The target is a YecA family protein from Pseudomonas.

Target sequence: MSNPITDQELDELGELLFKYGNDDAILDVSELDGFVNALCSSPHLLLPSEWLPEVSGGKLPRFKSKAQAQRYTDLIIKFYNTVAIMLSEATDELNLFFEVRDTAQGEIVVLEEWCFGYMRGVRLGRWTELPAQLQKYLDAIALHGSEENFSVLDKMSLEEHQATVPLVVDAVHVLYLYQRQQRLG

Starting nanobody, numbered sequentially along its chain: EVQLVESGGGLVRAGGSLRLSCAASLRSDNIFIKFMGWFRQDPGKEREFVAAIRLSNGFTSYPDSVKGRFTISKDNARNAVYLQMNNLKPEDTAVYYCAVSLHPRSLGGDYDYWGQGTQVTVSS

None of these binders was made or assayed, and all structures and binding effects are computed predictions.

## Step 1: Positions 32 and 35

F32→W + F35→V left predicted binding about the same, so the starting design remained the current lead. In CDR1, tryptophan traded the target's V110 for R101 and L158, while the small valine lost target F18. The binder shifted and its N57 reached F18, so gains may have offset losses.

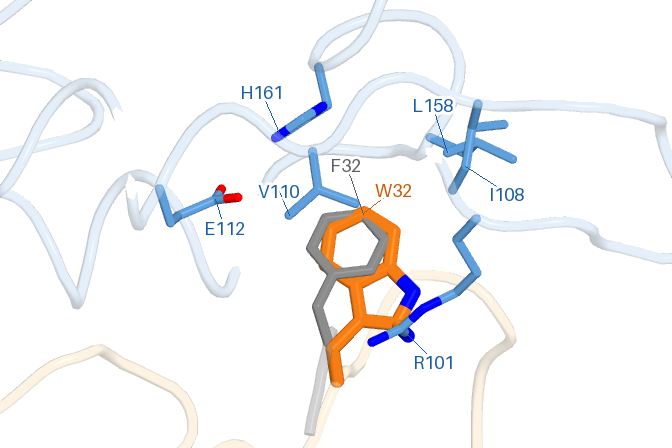
F32→W near target R101, I108, L158 and H161, with the old side chain gray, the new one orange and target residues blue. Dashes in these pictures mark polar contacts in a single prediction; only those that persist from model to model count as bonds in the text.

## Step 2: Positions 32 and 103

The predicted effect of F32→H + H103→L was negative. Binder F32 had rested against target I108, V110 and H161, and binder H103 against target F150. A polar histidine may suit the first, largely hydrophobic patch poorly, but the variant could not be placed reliably.

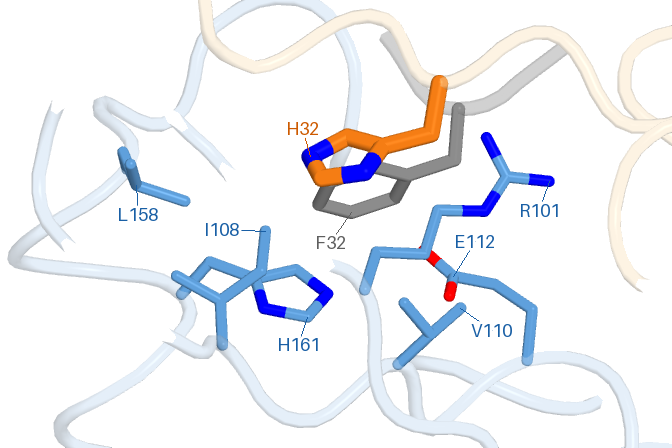
F32→H overlaid on the earlier pose, near target I108, V110 and H161.

## Step 3: Position 30

N30→Y was predicted to bind better and became the current lead. Asparagine had hydrogen-bonded to the target backbone at L153 and M156; tyrosine instead lay against target L158 as the binder shifted. Covering that leucine with a ring, together with the repositioning, apparently outweighed the lost bonds.

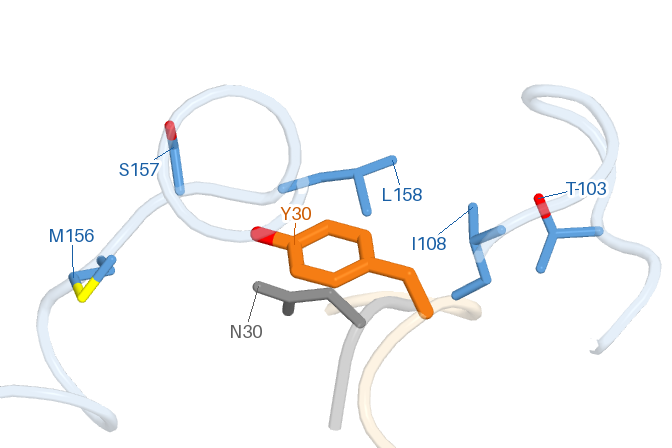
N30→Y near target M156, S157 and L158, with the old binder overlaid on the new pose.

## Step 4: Positions 54 and 103

R54→W + H103→G had a strongly negative predicted effect. Binder R54 had formed a salt bridge with target D28, and binder H103 had hydrogen-bonded to target E112 and D154. No dependable pose emerged, but removing the partners of these acidic groups plausibly hurt.

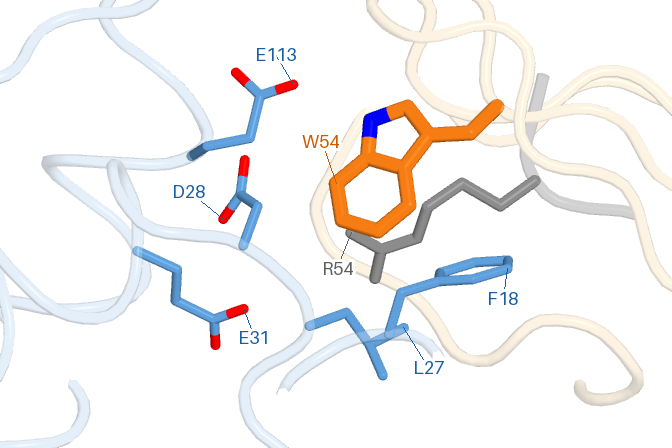
R54→W near target F18, L27, D28 and E113.

## Step 5: Positions 32 and 57

With F32→Y + N57→Y, the design was predicted to bind far worse. Y32 kept target R101 but lost I108, while Y57 left target F18 and only grazed E99. An added hydroxyl at 32 or extra bulk at 57 may have spoiled the fit.

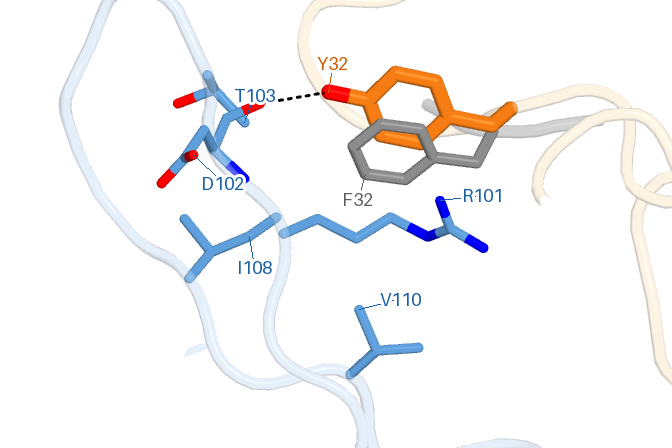
F32→Y near target R101, T103 and I108.

## Step 6: Positions 34 and 61

K34→H + S61→Y was predicted to bind worse. Mostly neutral histidine offered target E113 only a hydrogen bond where lysine had made a salt bridge, and tyrosine lost serine's hydrogen bond to target D23. Either mutation could have weakened the pairing with this acidic surface.

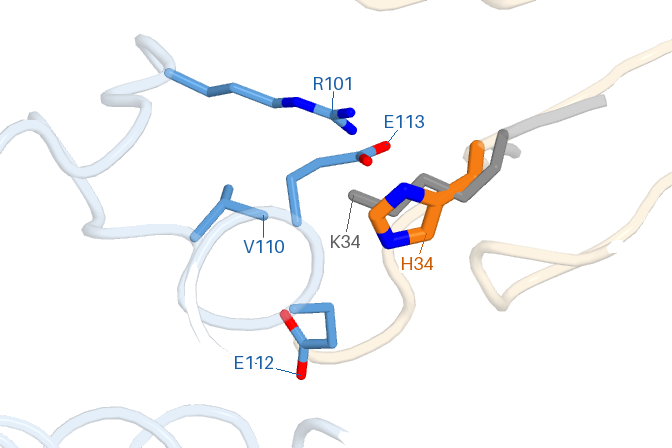
K34→H near target R101, V110, E112 and E113.

## Step 7: Positions 59 and 105

For F59→H + R105→Y, the predicted effect was strongly negative. Binder F59 had contacted target F18 and L27, among others, and binder R105 had paired with target E147. Reduced hydrophobicity and lost charge were both plausible causes, though the variant's placement was too uncertain to tell.

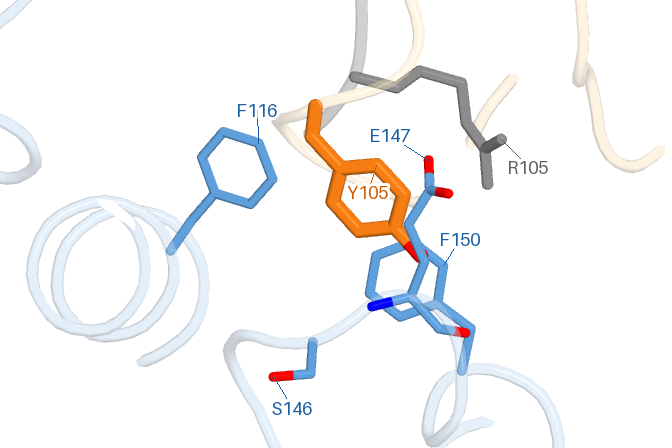
R105→Y overlaid on the earlier pose, near target F116, E147 and F150.

## Step 8: Positions 34 and 54

K34→R + R54→K had a positive predicted effect, and both mutations were carried forward. R34 formed salt bridges with target E112 and E113, where lysine had bridged only E113. K54 kept its bridge to target D28 but lost L27. The contacts suggested a benefit from arginine's broad charged group spanning two glutamates, although neither mutation was tried alone.

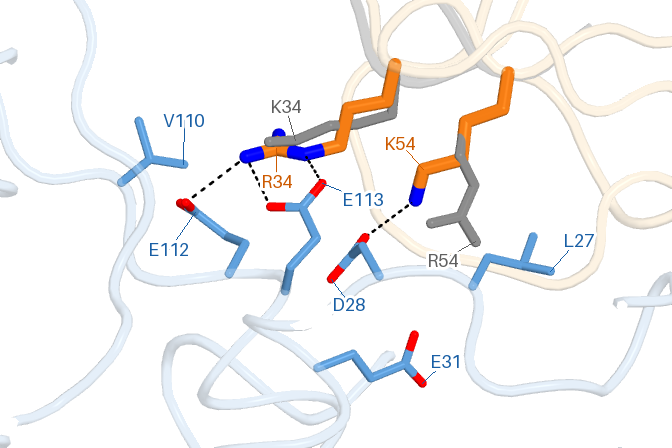
K34→R + R54→K near target L27, D28, E112 and E113.

## Step 9: Positions 34 and 105

Predicted binding was far worse after R34→K + R105→M. Lysine still bridged both target glutamates but sat near the target's positive R101, and methionine lost arginine's contact with target F150. Since earlier leads had tolerated K34, position 105 may have contributed to the size of the drop.

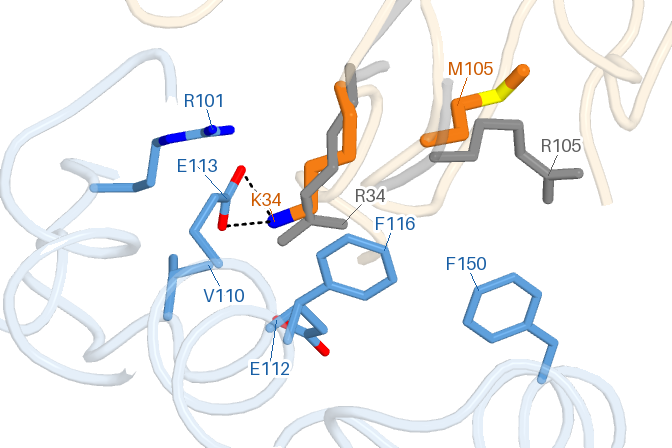
R34→K + R105→M near target R101, E112, E113 and F150.

## Step 10: Positions 54 and 108

K54→R + G108→R was predicted to bind better, giving a new current lead. Restored R54 bridged target D28, E99 and E113 and leaned on F18, whereas lysine had reached only D28. Position 108, previously without a stable contact, hydrogen-bonded to the target's G21 backbone and, through its own backbone, to target D23. The wider polar network probably helped.

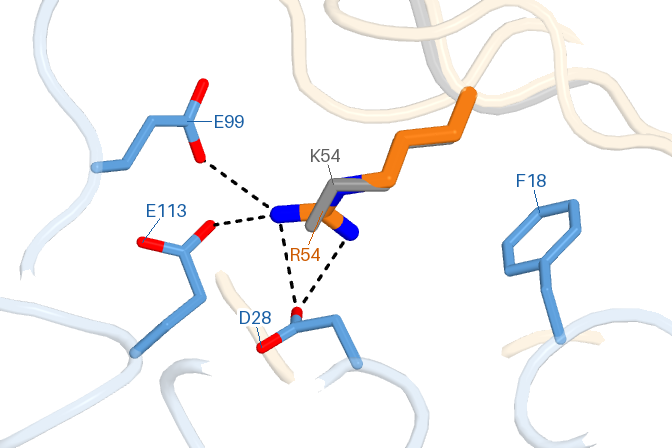
K54→R near target F18, D28, E99 and E113, with the old binder overlaid on the new pose.

## Step 11: Positions 56 and 59

S56→D + F59→R had a negative predicted effect. Serine's hydrogen bond to target E99 gave way to a negative charge beside E99 and E113. R59 gained a salt bridge to target D11, but binder A52, R54 and S61 lost contacts with target F18. Repulsion and looser packing likely outweighed the new bridge.

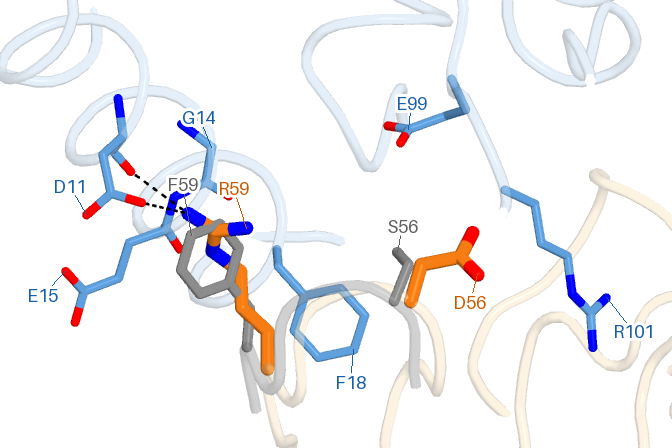
S56→D + F59→R near target D11, F18 and E99.

## Step 12: Positions 32 and 33

The F32→Y + I33→K variant was predicted to bind far worse. Ring 32 left target R101, T103 and I108 for E112, while residue 33 still only skimmed target R101. The binder moved, drawing its A52 and R54 off target F18, which may explain the cost.

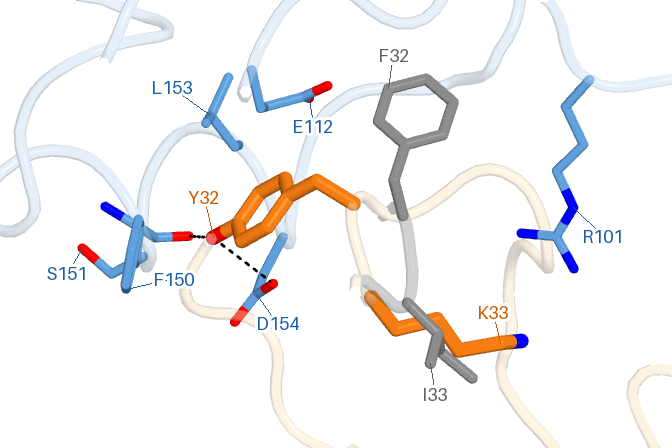
F32→Y + I33→K near target R101, E112 and F150, with the old binder overlaid on the new pose.

## Step 13: Positions 60 and 106

The predicted effect of T60→V + S106→G was positive, and the pair joined the current lead. Local contacts did not explain it: residue 60 stayed marginal, and glycine gave up serine's packing against target D23. Binder R105 did gain contact with target F116 and E147, perhaps because glycine let CDR3 settle differently.

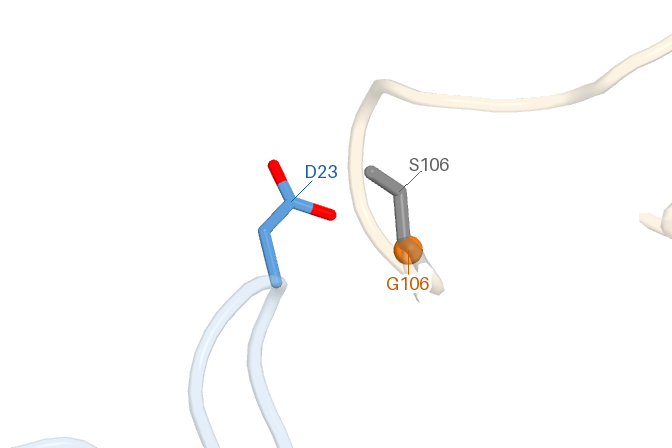
S106→G near target D23.

## Step 14: Positions 35 and 59

F35→W + F59→I made predicted binding far worse. Tryptophan lost phenylalanine's hold on target F18 and L27. Isoleucine touched those two but no longer reached D11, G14 or E15 on the target helix. The pose shifted, suggesting that shape mattered here as well as hydrophobicity.

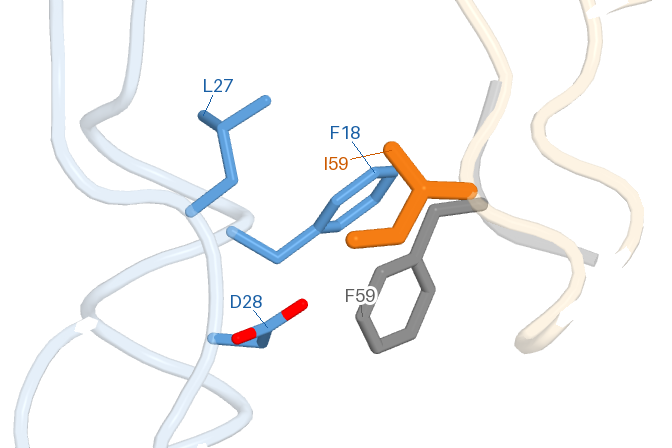
F59→I near target F18, L27 and D28, with the old binder overlaid on the new pose.

## Step 15: Positions 60 and 107

V60→L + L107→R produced a large negative predicted effect. Residue 60 remained peripheral. L107 had nestled against target F18, G21, N22 and L27, with a backbone hydrogen bond to D23, whereas arginine made only glancing contacts. A long, charged side chain probably fitted this partly hydrophobic site badly.

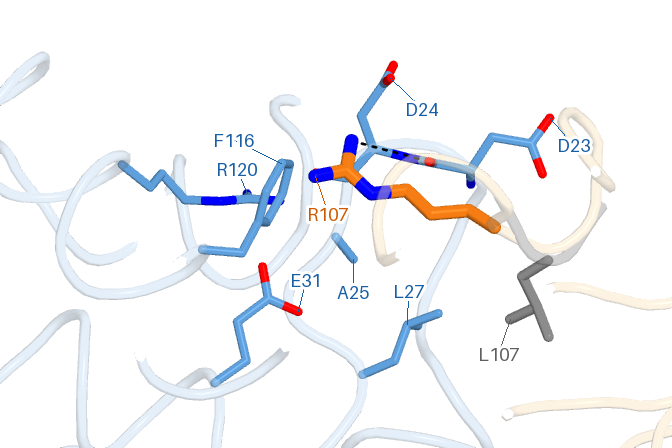
L107→R near target D23, L27, F116 and R120.

## Step 16: Position 109

G109→D was roughly neutral for predicted binding and was not kept. Aspartate preserved the backbone hydrogen bond to target D23 and added packing there, but brought like charges together. Binder R34 also lost its bridge to target E112. These changes may have cancelled out.

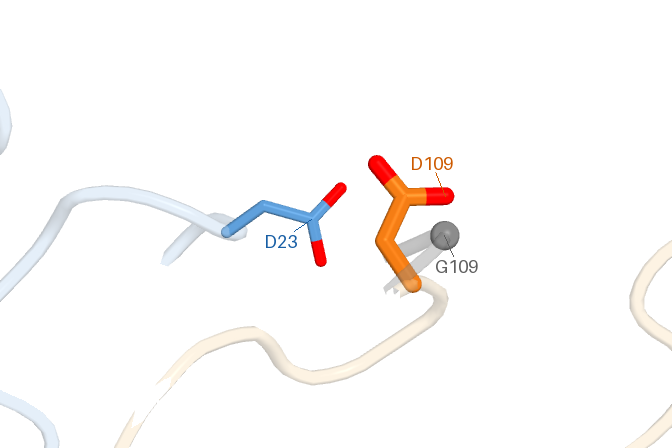
G109→D near target D23.

## The final design and the target's preferences

The best design, from step 13, carried N30→Y + K34→R + T60→V + S106→G + G108→R. It was predicted to bind far better than the start, with a confidently modelled interface.

Final sequence: EVQLVESGGGLVRAGGSLRLSCAASLRSDYIFIRFMGWFRQDPGKEREFVAAIRLSNGFVSYPDSVKGRFTISKDNARNAVYLQMNNLKPEDTAVYYCAVSLHPRGLRGDYDYWGQGTQVTVSS

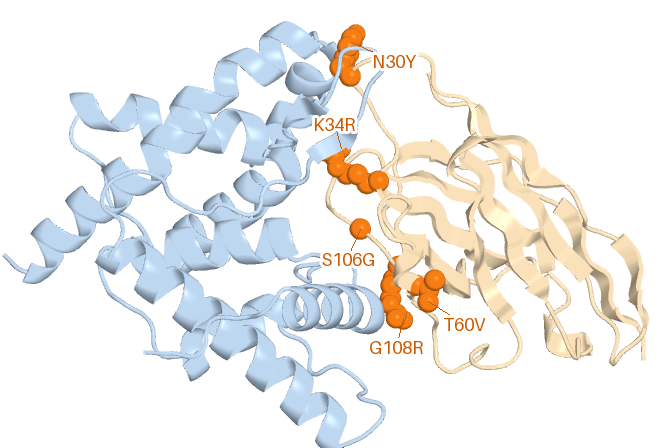
The final complex, with the target pale blue, the binder pale orange and side chains that differ from the start as orange spheres.

The predictions favored positive and hydrogen-bonding side chains facing the target's acidic groups: binder R34 at target E112 and E113, R54 at D28, E99 and E113, and R105 at E147. Binder S56 and H103 added hydrogen bonds to the same surface.

They also favored well-fitted hydrophobic groups, with binder F35, F59 and L107 surrounding target F18, binder Y30 covering target L158, and binder F32 lying against target R101. In CDR3, a flexible G106 and a hydrogen-bonding R108 each came with a predicted gain, though only as part of a pair.

Changes to avoid included an acid at binder position 56, charge at 107, loss of charge at 34, 54 or 105, a polar ring at 32, and replacement of F59 or H103. Each accompanied a second mutation, so its individual cost remains an inference.